# A nanobody against a HicA family toxin

The starting design was a nanobody (VHH) modelled against a helix and the adjoining strands of its target, a HicA family addiction module toxin from candidate phyla bacteria.

Target sequence: MPRITPIHWRKLLKVLEMEGAIVVGQTGDHIELKKPGAIRRLVVPRYKNIPVFIIENNLKTAGISRQRYFELLRKV

Starting nanobody: QVQLVESGGALVQPGGSLRLSCAASGFPSSSYTTRWYRQAPGKEREWVAGMGRFKGLTSYEDSVKGRFTISRDDARNTVYLQMNSLKPEDTAVYYCNVWDGEDYWGQGTQVTVSS

Structure prediction before any mutation:
């Protein structure tokens, strides 16, 4: 599998939405999403290049495997 | 150019039901997250329900889960909020919202639940 690299916030957002997350609000440059079954809300900053650790934290919270992430990423 | 018009707000007794409508114009419906918010007097606006861009994806604020249902009619470009088992604490102005990275709001419709 390829390495996770920084991506635009709209791409990460679409990945999360395709896996059942729904945007519930925005505070400043941070977008908040709710996914049924997740222990807490997801937060996506509006960065052109989201750092890898933010991507990884969102995937962990959303219960999205690395393999599934790359499958979804091809669709964004 | 984007316009949202809510309707269906009314005075209703506790335990009653009401369906709110949000007619949308000026945008393609498939590109937006659709949401309902409400604002009670003296309180901040709060998210109530949302429908994602992908089929079958809905979510609700805990206090309305099981009582409220969001739905969308793509042919009519209209979003609905079916509200059942209404309680006095549901009294608020209800706002339709679409979001594509920026918020677009309707003017609101008043729902009052009182005996």

Residues are numbered sequentially along each chain, not by an antibody scheme. All structures and mutation effects were inferred from computational predictions, not measured.

On the target helix, E17 formed a hydrogen bond with binder T33 and a salt bridge with binder R53, while binder F54 lay against target K14, E17 and M18. Binder R35 and Y37 hydrogen-bonded to the target strand backbone at V23 and V24, respectively. In CDR3, W99 rested among target L13, V23 and I31, and in the framework, W47 and D62 met target K34. Each candidate was made from the best design so far, the incumbent, and compared with it.

## The target strand and its surroundings

The R35F mutation replaced a CDR1 arginine that hydrogen-bonded to the backbone of target V23 and lay against V23 and V24. The calculation strongly disfavored it. No reliable pose emerged, but a plausible cause was that phenylalanine cannot donate a hydrogen bond to the strand.

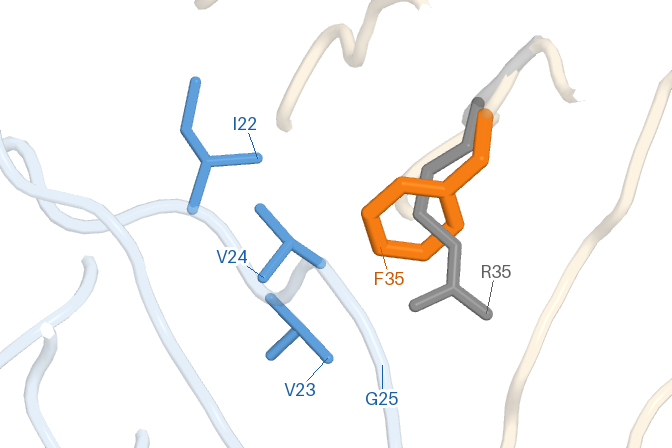
R35F overlaid on the earlier pose, with the old side chain in gray, the new one in orange and target I22, V23, V24 and G25 in blue. These views use one predicted model apiece and draw its polar contacts as dashes; some don't hold up in repeat predictions, and the text doesn't count them.

R35L exchanged the same arginine, beside target V23 and V24, for a smaller aliphatic residue. This candidate underperformed in silico and could not be placed with confidence. Leucine would ordinarily suit neighboring valines, so the result suggested that hydrophobic contact was no substitute for arginine's reach and polar tip.

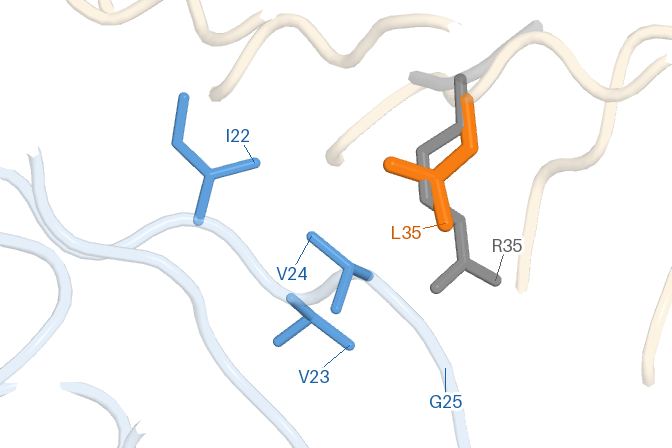
R35L overlaid on the earlier pose, beside target I22, V23, V24 and G25.

L57D+G101R introduced charges at a CDR2 leucine that touched target G20 and a CDR3 glycine whose backbone hydrogen-bonded to target R46. The predicted effect was strongly negative, and the binding mode was unresolved. Aspartate may have been poorly solvated against the target, or arginine repelled by target R46; the two effects could not be separated.

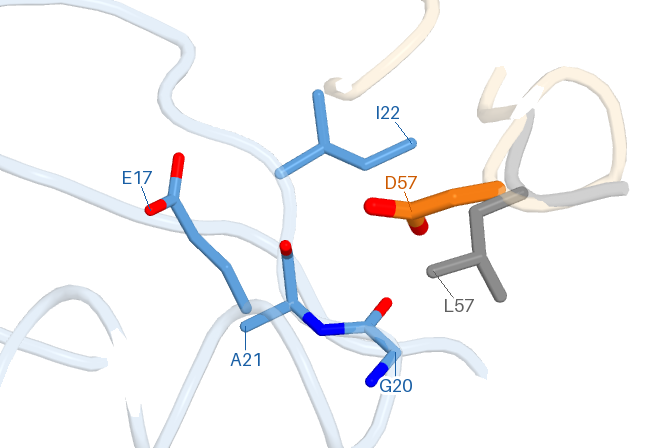
L57D on the earlier pose, near target E17, G20, A21 and I22.

In M51T+W99S, the methionine had only grazed target I22, whereas the tryptophan had contacted target L13, V23 and I31 and hydrogen-bonded to Q26. The pair was disfavored by the calculation. Without a dependable pose, loss of the large ring from a hydrophobic patch was the likelier explanation, although M51T could have contributed.

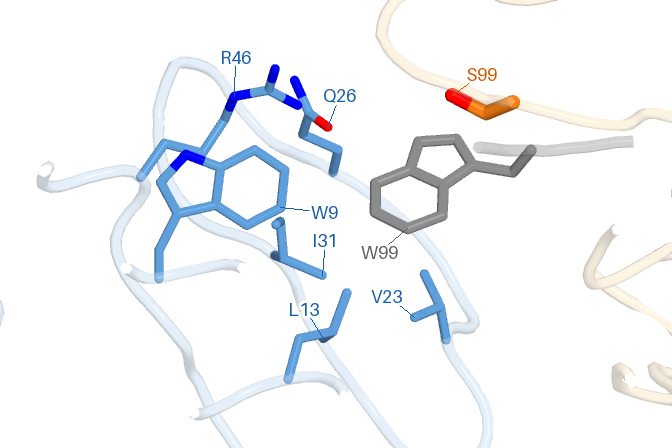
W99S on the earlier pose, among target L13, V23, Q26 and I31.

## CDR2 and the end of the target helix

G52N+L57H altered two CDR2 residues: G52, in marginal contact with target I22, and L57, which rested on target G20. The candidate outperformed the starting design in silico and became the incumbent, carrying both mutations forward.

N52 hydrogen-bonded to the backbone of target E17 and A21 and lay against I22, while H57 kept the contact with target G20. Binder R35 lost its packing against target V23 and V24 but retained its hydrogen bond. Backbone groups at the end of a helix often lack partners, and a short amide is well suited to supplying one. That made N52 a plausible source of the gain, though neither mutation was tested alone.

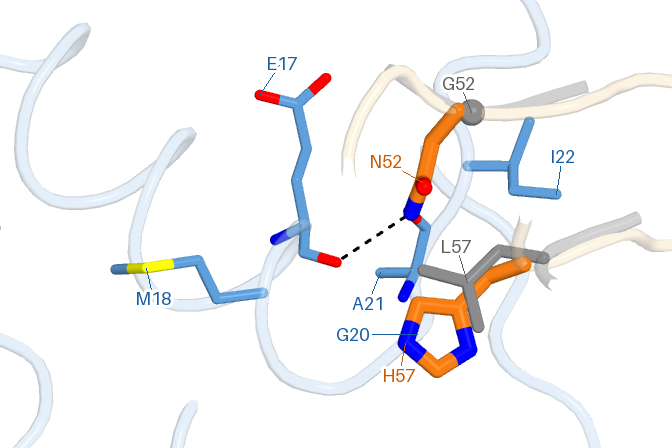
G52N+L57H with target E17, M18, G20, A21 and I22.

## Contacts spanning the helix and strand

T33I+R35F placed hydrophobic residues at two CDR1 positions that had hydrogen-bonded to the target, T33 to E17 and R35 to the V23 backbone. It underperformed the new incumbent by a wide margin in silico and yielded no trustworthy pose. Neither replacement could make those bonds, but since R35F had been costly by itself, the role of T33I remained unknown.

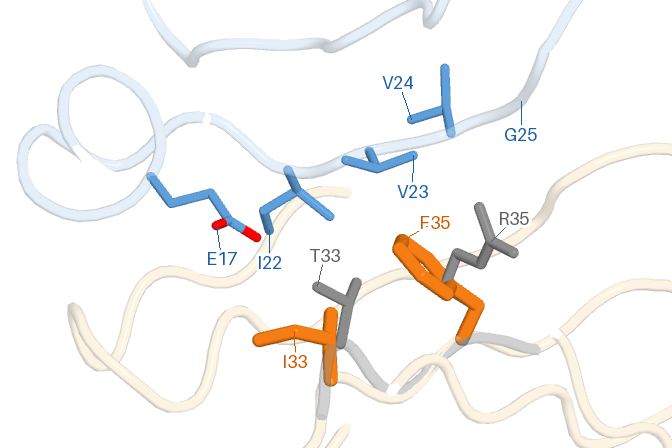
T33I+R35F superimposed on the earlier pose, near target E17, V23 and V24.

F54M+W99V removed two aromatic rings, that of F54 from target K14, E17 and M18, and that of W99 from target L13, V23 and I31. The calculation heavily disfavored the pair, leaving its placement uncertain. The smaller side chains probably covered less of these largely nonpolar surfaces.

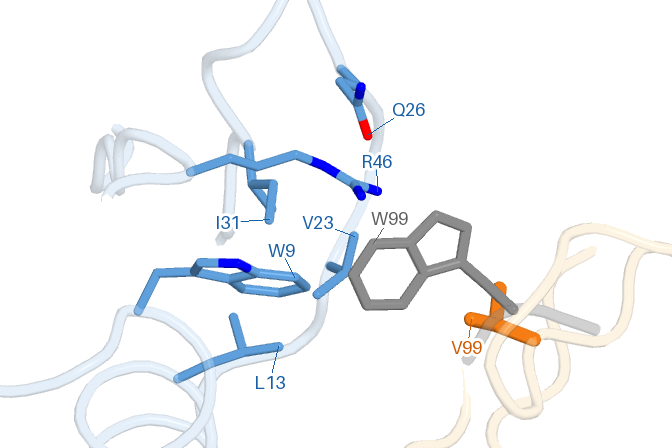
W99V superimposed on the earlier pose, with target L13, V23, Q26 and I31.

F54T+W99M changed the same positions, putting threonine on the target helix and methionine at the patch around target V23. Here too the predicted effect was large and negative, with no reliable pose. A longer, flexible hydrophobic residue at position 99 did not rescue the pair, suggesting that at least one of the rings mattered.

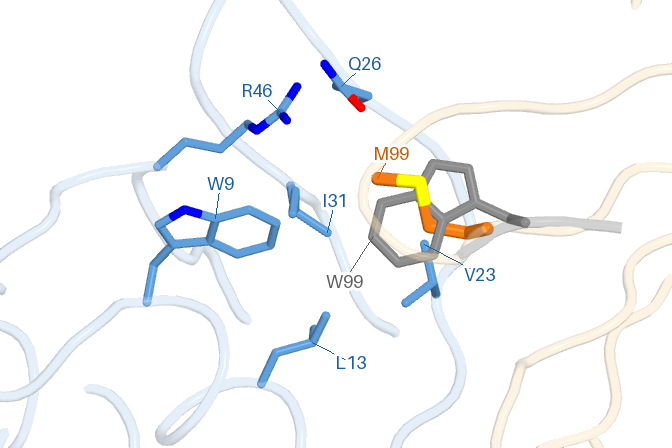
W99M among target W9, L13, V23, Q26, I31 and R46.

R35W+D100W substituted tryptophan for the arginine bonded to the target V23 backbone and for an aspartate whose own backbone bonded to target R10. The candidate was strongly disfavored, and the calculation did not settle on a complex. Tryptophan can donate a hydrogen bond, but its rigid ring may have been unable to reach the strand as arginine did. Any separate cost of D100W was unresolved.

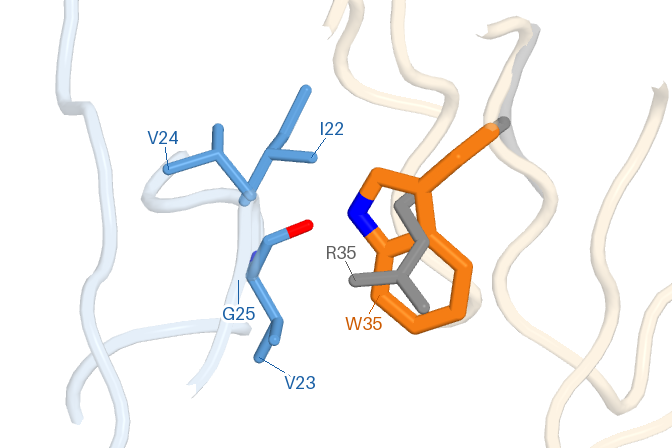
R35W laid onto the earlier pose, beside target I22, V23, V24 and G25.

With R35Y+H57F, tyrosine replaced the arginine at target V23, and phenylalanine replaced the histidine on target G20. This combination greatly underperformed in silico. Its contacts could not be assigned, and H57F may have played a part, but the result fitted a preference for arginine over every replacement tried at position 35.

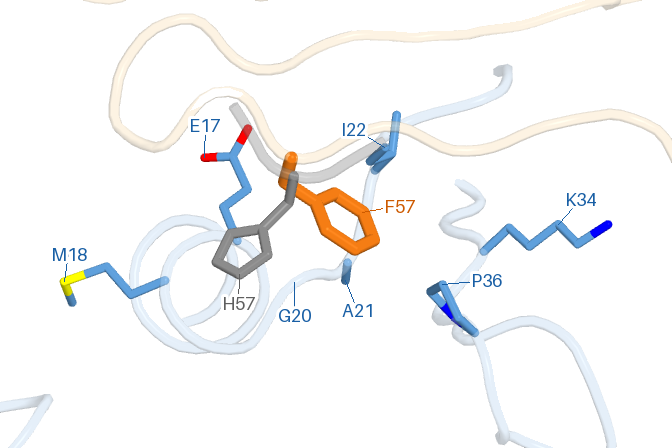
H57F laid onto the earlier pose, near target G20, A21, I22, K34 and P36.

N52R+G101R put arginine in place of N52, which bonded to the target backbone at E17 and A21 and touched I22, and of G101, whose backbone bonded to target R46. The predicted effect was sharply negative. No credible pose was available; crowding at the helix end and charge repulsion near target R46 were both possible causes.

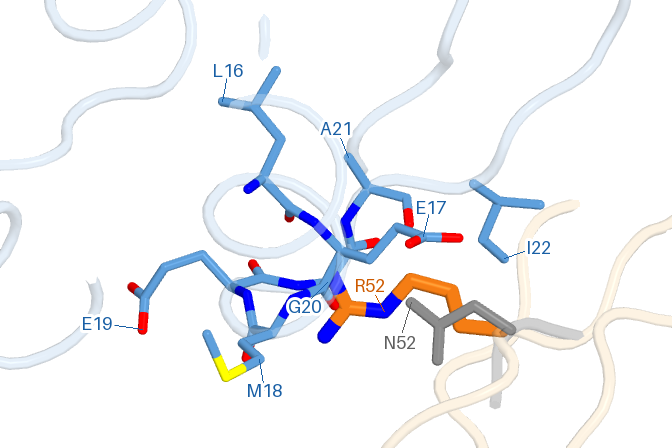
N52R on the earlier pose, with target E17, G20, A21 and I22.

## CDR3 and the rim of the interface

W99F kept an aromatic residue where tryptophan had contacted target L13, V23 and I31. The calculation disfavored the mutation. F99 lay against target V23, Q26 and I31 but no longer reached L13. Elsewhere, binder R35 regained packing with target V23, and binder D103 formed a hydrogen bond to target Q26. These additions apparently did not compensate for losing a ring large enough to bridge the helix and strands.

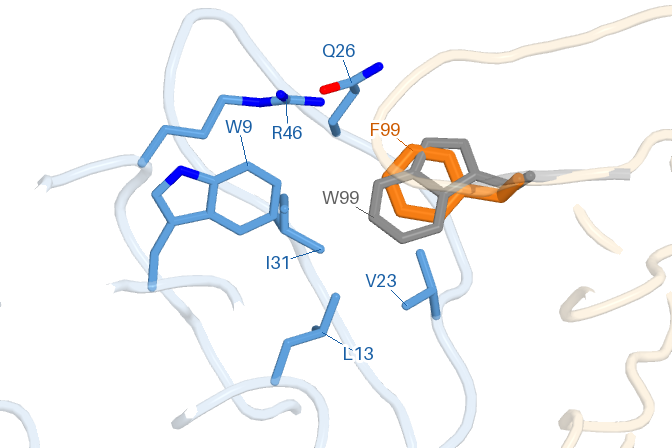
W99F with target L13, V23, Q26 and I31.

G101Q added a side chain to the glycine whose backbone bonded to target R46. It underperformed the incumbent in silico. Q101 kept that bond and rested against target W9, and binder R35 regained contact with target V24, but the backbone bond from binder D100 to target R10 disappeared. Glycine may have permitted a loop shape that engaged both target arginines at once.

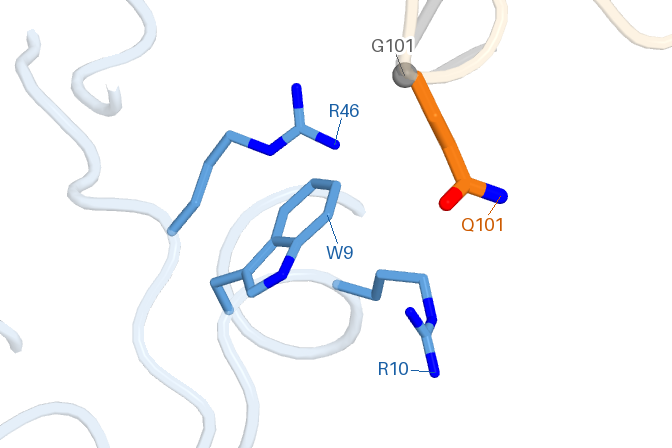
G101Q beside target W9, R10 and R46.

K55G removed a CDR2 lysine that had no persistent contact with the target. The predicted effect was essentially neutral, and the incumbent was retained. G55 likewise made no lasting contact, consistent with a position that contributed little to the interface.

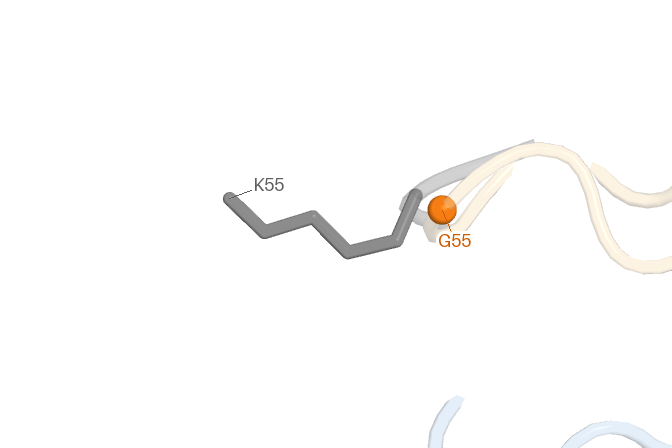
K55G, with no target residue near enough to be drawn.

D100E+G101M changed the adjacent CDR3 residues whose backbones bonded to target R10 and R46, respectively. This candidate was disfavored by the calculation. E100 had no stable target contact, M101 only brushed target W9, R10, L13, Q26 and R46, and binder T33 lost its bond to target E17. As with G101Q, the loop may have shifted, here trading defined hydrogen bonds for glancing contacts, although either mutation could have been responsible.

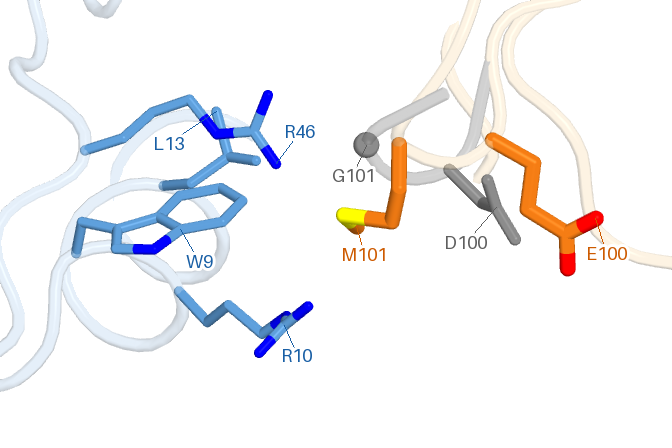
D100E+G101M with target W9, R10, L13 and R46.

## CDR2 around target G20 and I22

H57G removed the ring that rested on target G20, and its predicted effect was negative. G57 made only faint contact with target I22. Both leucine and histidine had covered target G20, so the position probably benefited from a side chain that filled the space beside that glycine.

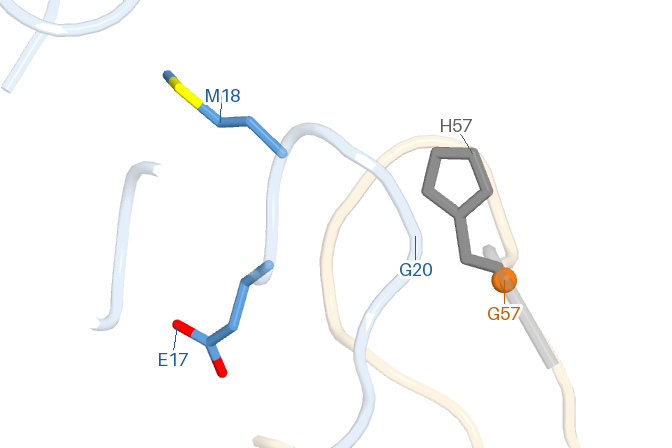
H57G near target E17, M18 and G20.

N52H put an imidazole in place of the amide that bonded to the backbone of target E17 and A21 and lay against I22. The candidate severely underperformed in silico and had no well-defined pose. Histidine can also form hydrogen bonds, which suggested that the site depended on size and geometry as well as polarity.

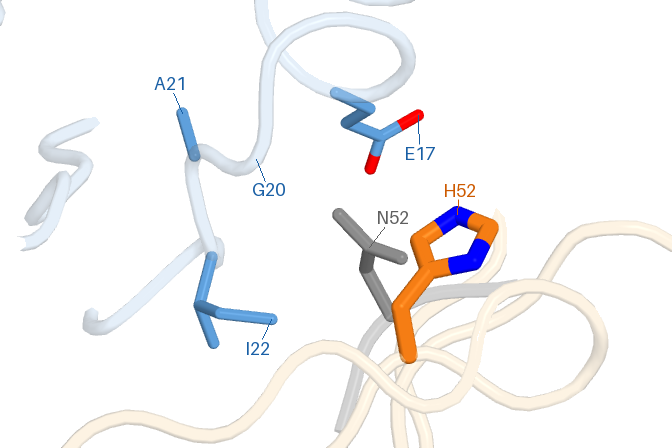
N52H beside target E17, G20, A21 and I22.

S59G removed a small CDR2 side chain that sat against target I22. The calculation favored this candidate, which became the incumbent. G59 only skimmed target I22, and the backbone bond between binder Y60 and target K34 was lost. These contact changes did not explain the gain; glycine may have let the neighboring segment settle differently, but that remained conjecture.

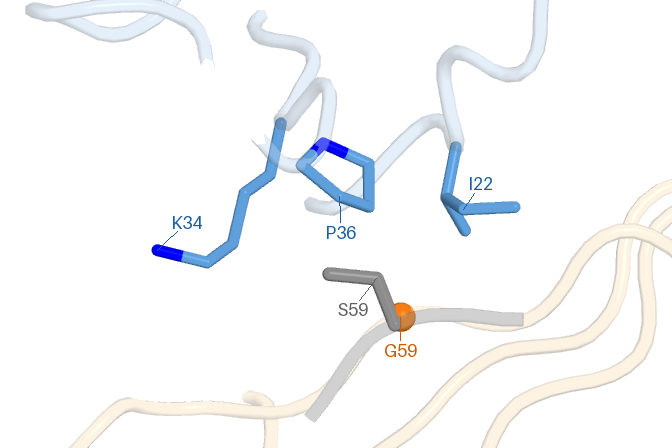
S59G with target I22, K34 and P36.

N52R was then made alone in that incumbent, replacing the asparagine that contacted target I22 and bonded to the E17 and A21 backbone. Its predicted effect was strongly negative, with no dependable pose. Arginine was thus costly even without G101R, and despite the nearby negative charge of target E17. Together with N52H, this pointed to a space too confined for larger side chains.

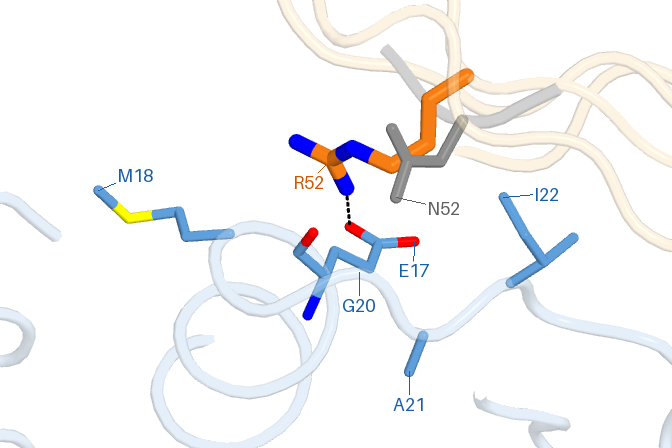
N52R near target E17, M18, G20, A21 and I22.

## The interface as a whole

The best design carried G52N+L57H+S59G. It greatly outperformed the starting nanobody in silico, and its interface was predicted with moderate confidence.

Final nanobody: QVQLVESGGALVQPGGSLRLSCAASGFPSSSYTTRWYRQAPGKEREWVAGMNRFKGHTGYEDSVKGRFTISRDDARNTVYLQMNSLKPEDTAVYYCNVWDGEDYWGQGTQVTVSS

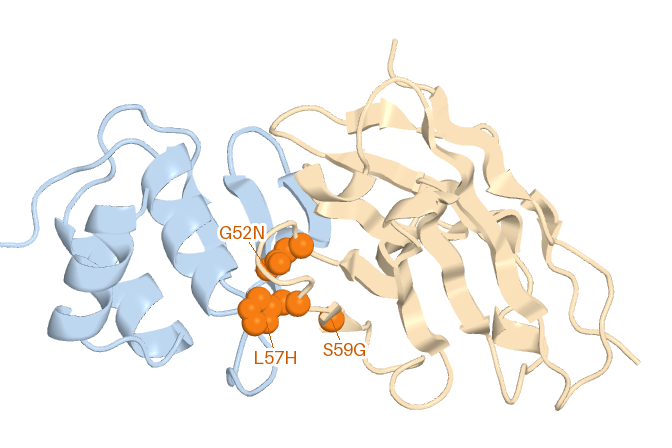
The final complex, with the target in pale blue, the binder in pale orange and the side chains that differ from the start as orange spheres.

The predictions favored a binder that paired with the target's exposed backbone. This called for arginine at binder position 35, bonded to target V23, and a compact asparagine at 52, bonded to target E17 and A21. They also favored tryptophan at 99 to span target L13, V23 and I31, and glycine at 101, with the CDR3 backbone engaging target R10 and R46. In CDR2, histidine was preferred to glycine at 57, over target G20, whereas glycine was preferred to serine at 59.

Binder F54 and T33 contacted the target helix throughout the favored designs, though neither was mutated alone. Other contacts in the final model went untested: binder Y37 and W47 on the target strands, and salt bridges from binder R53, E61 and D62 to target E17, R41 and K34, respectively.

The calculations argued against aromatic residues or leucine at binder position 35, bulky residues at 52, a smaller side chain at 99 and an added side chain at 101. Across these candidates, extra packing did not make up for a lost hydrogen bond from the CDR3 backbone or for incomplete cover of the target's hydrophobic patch.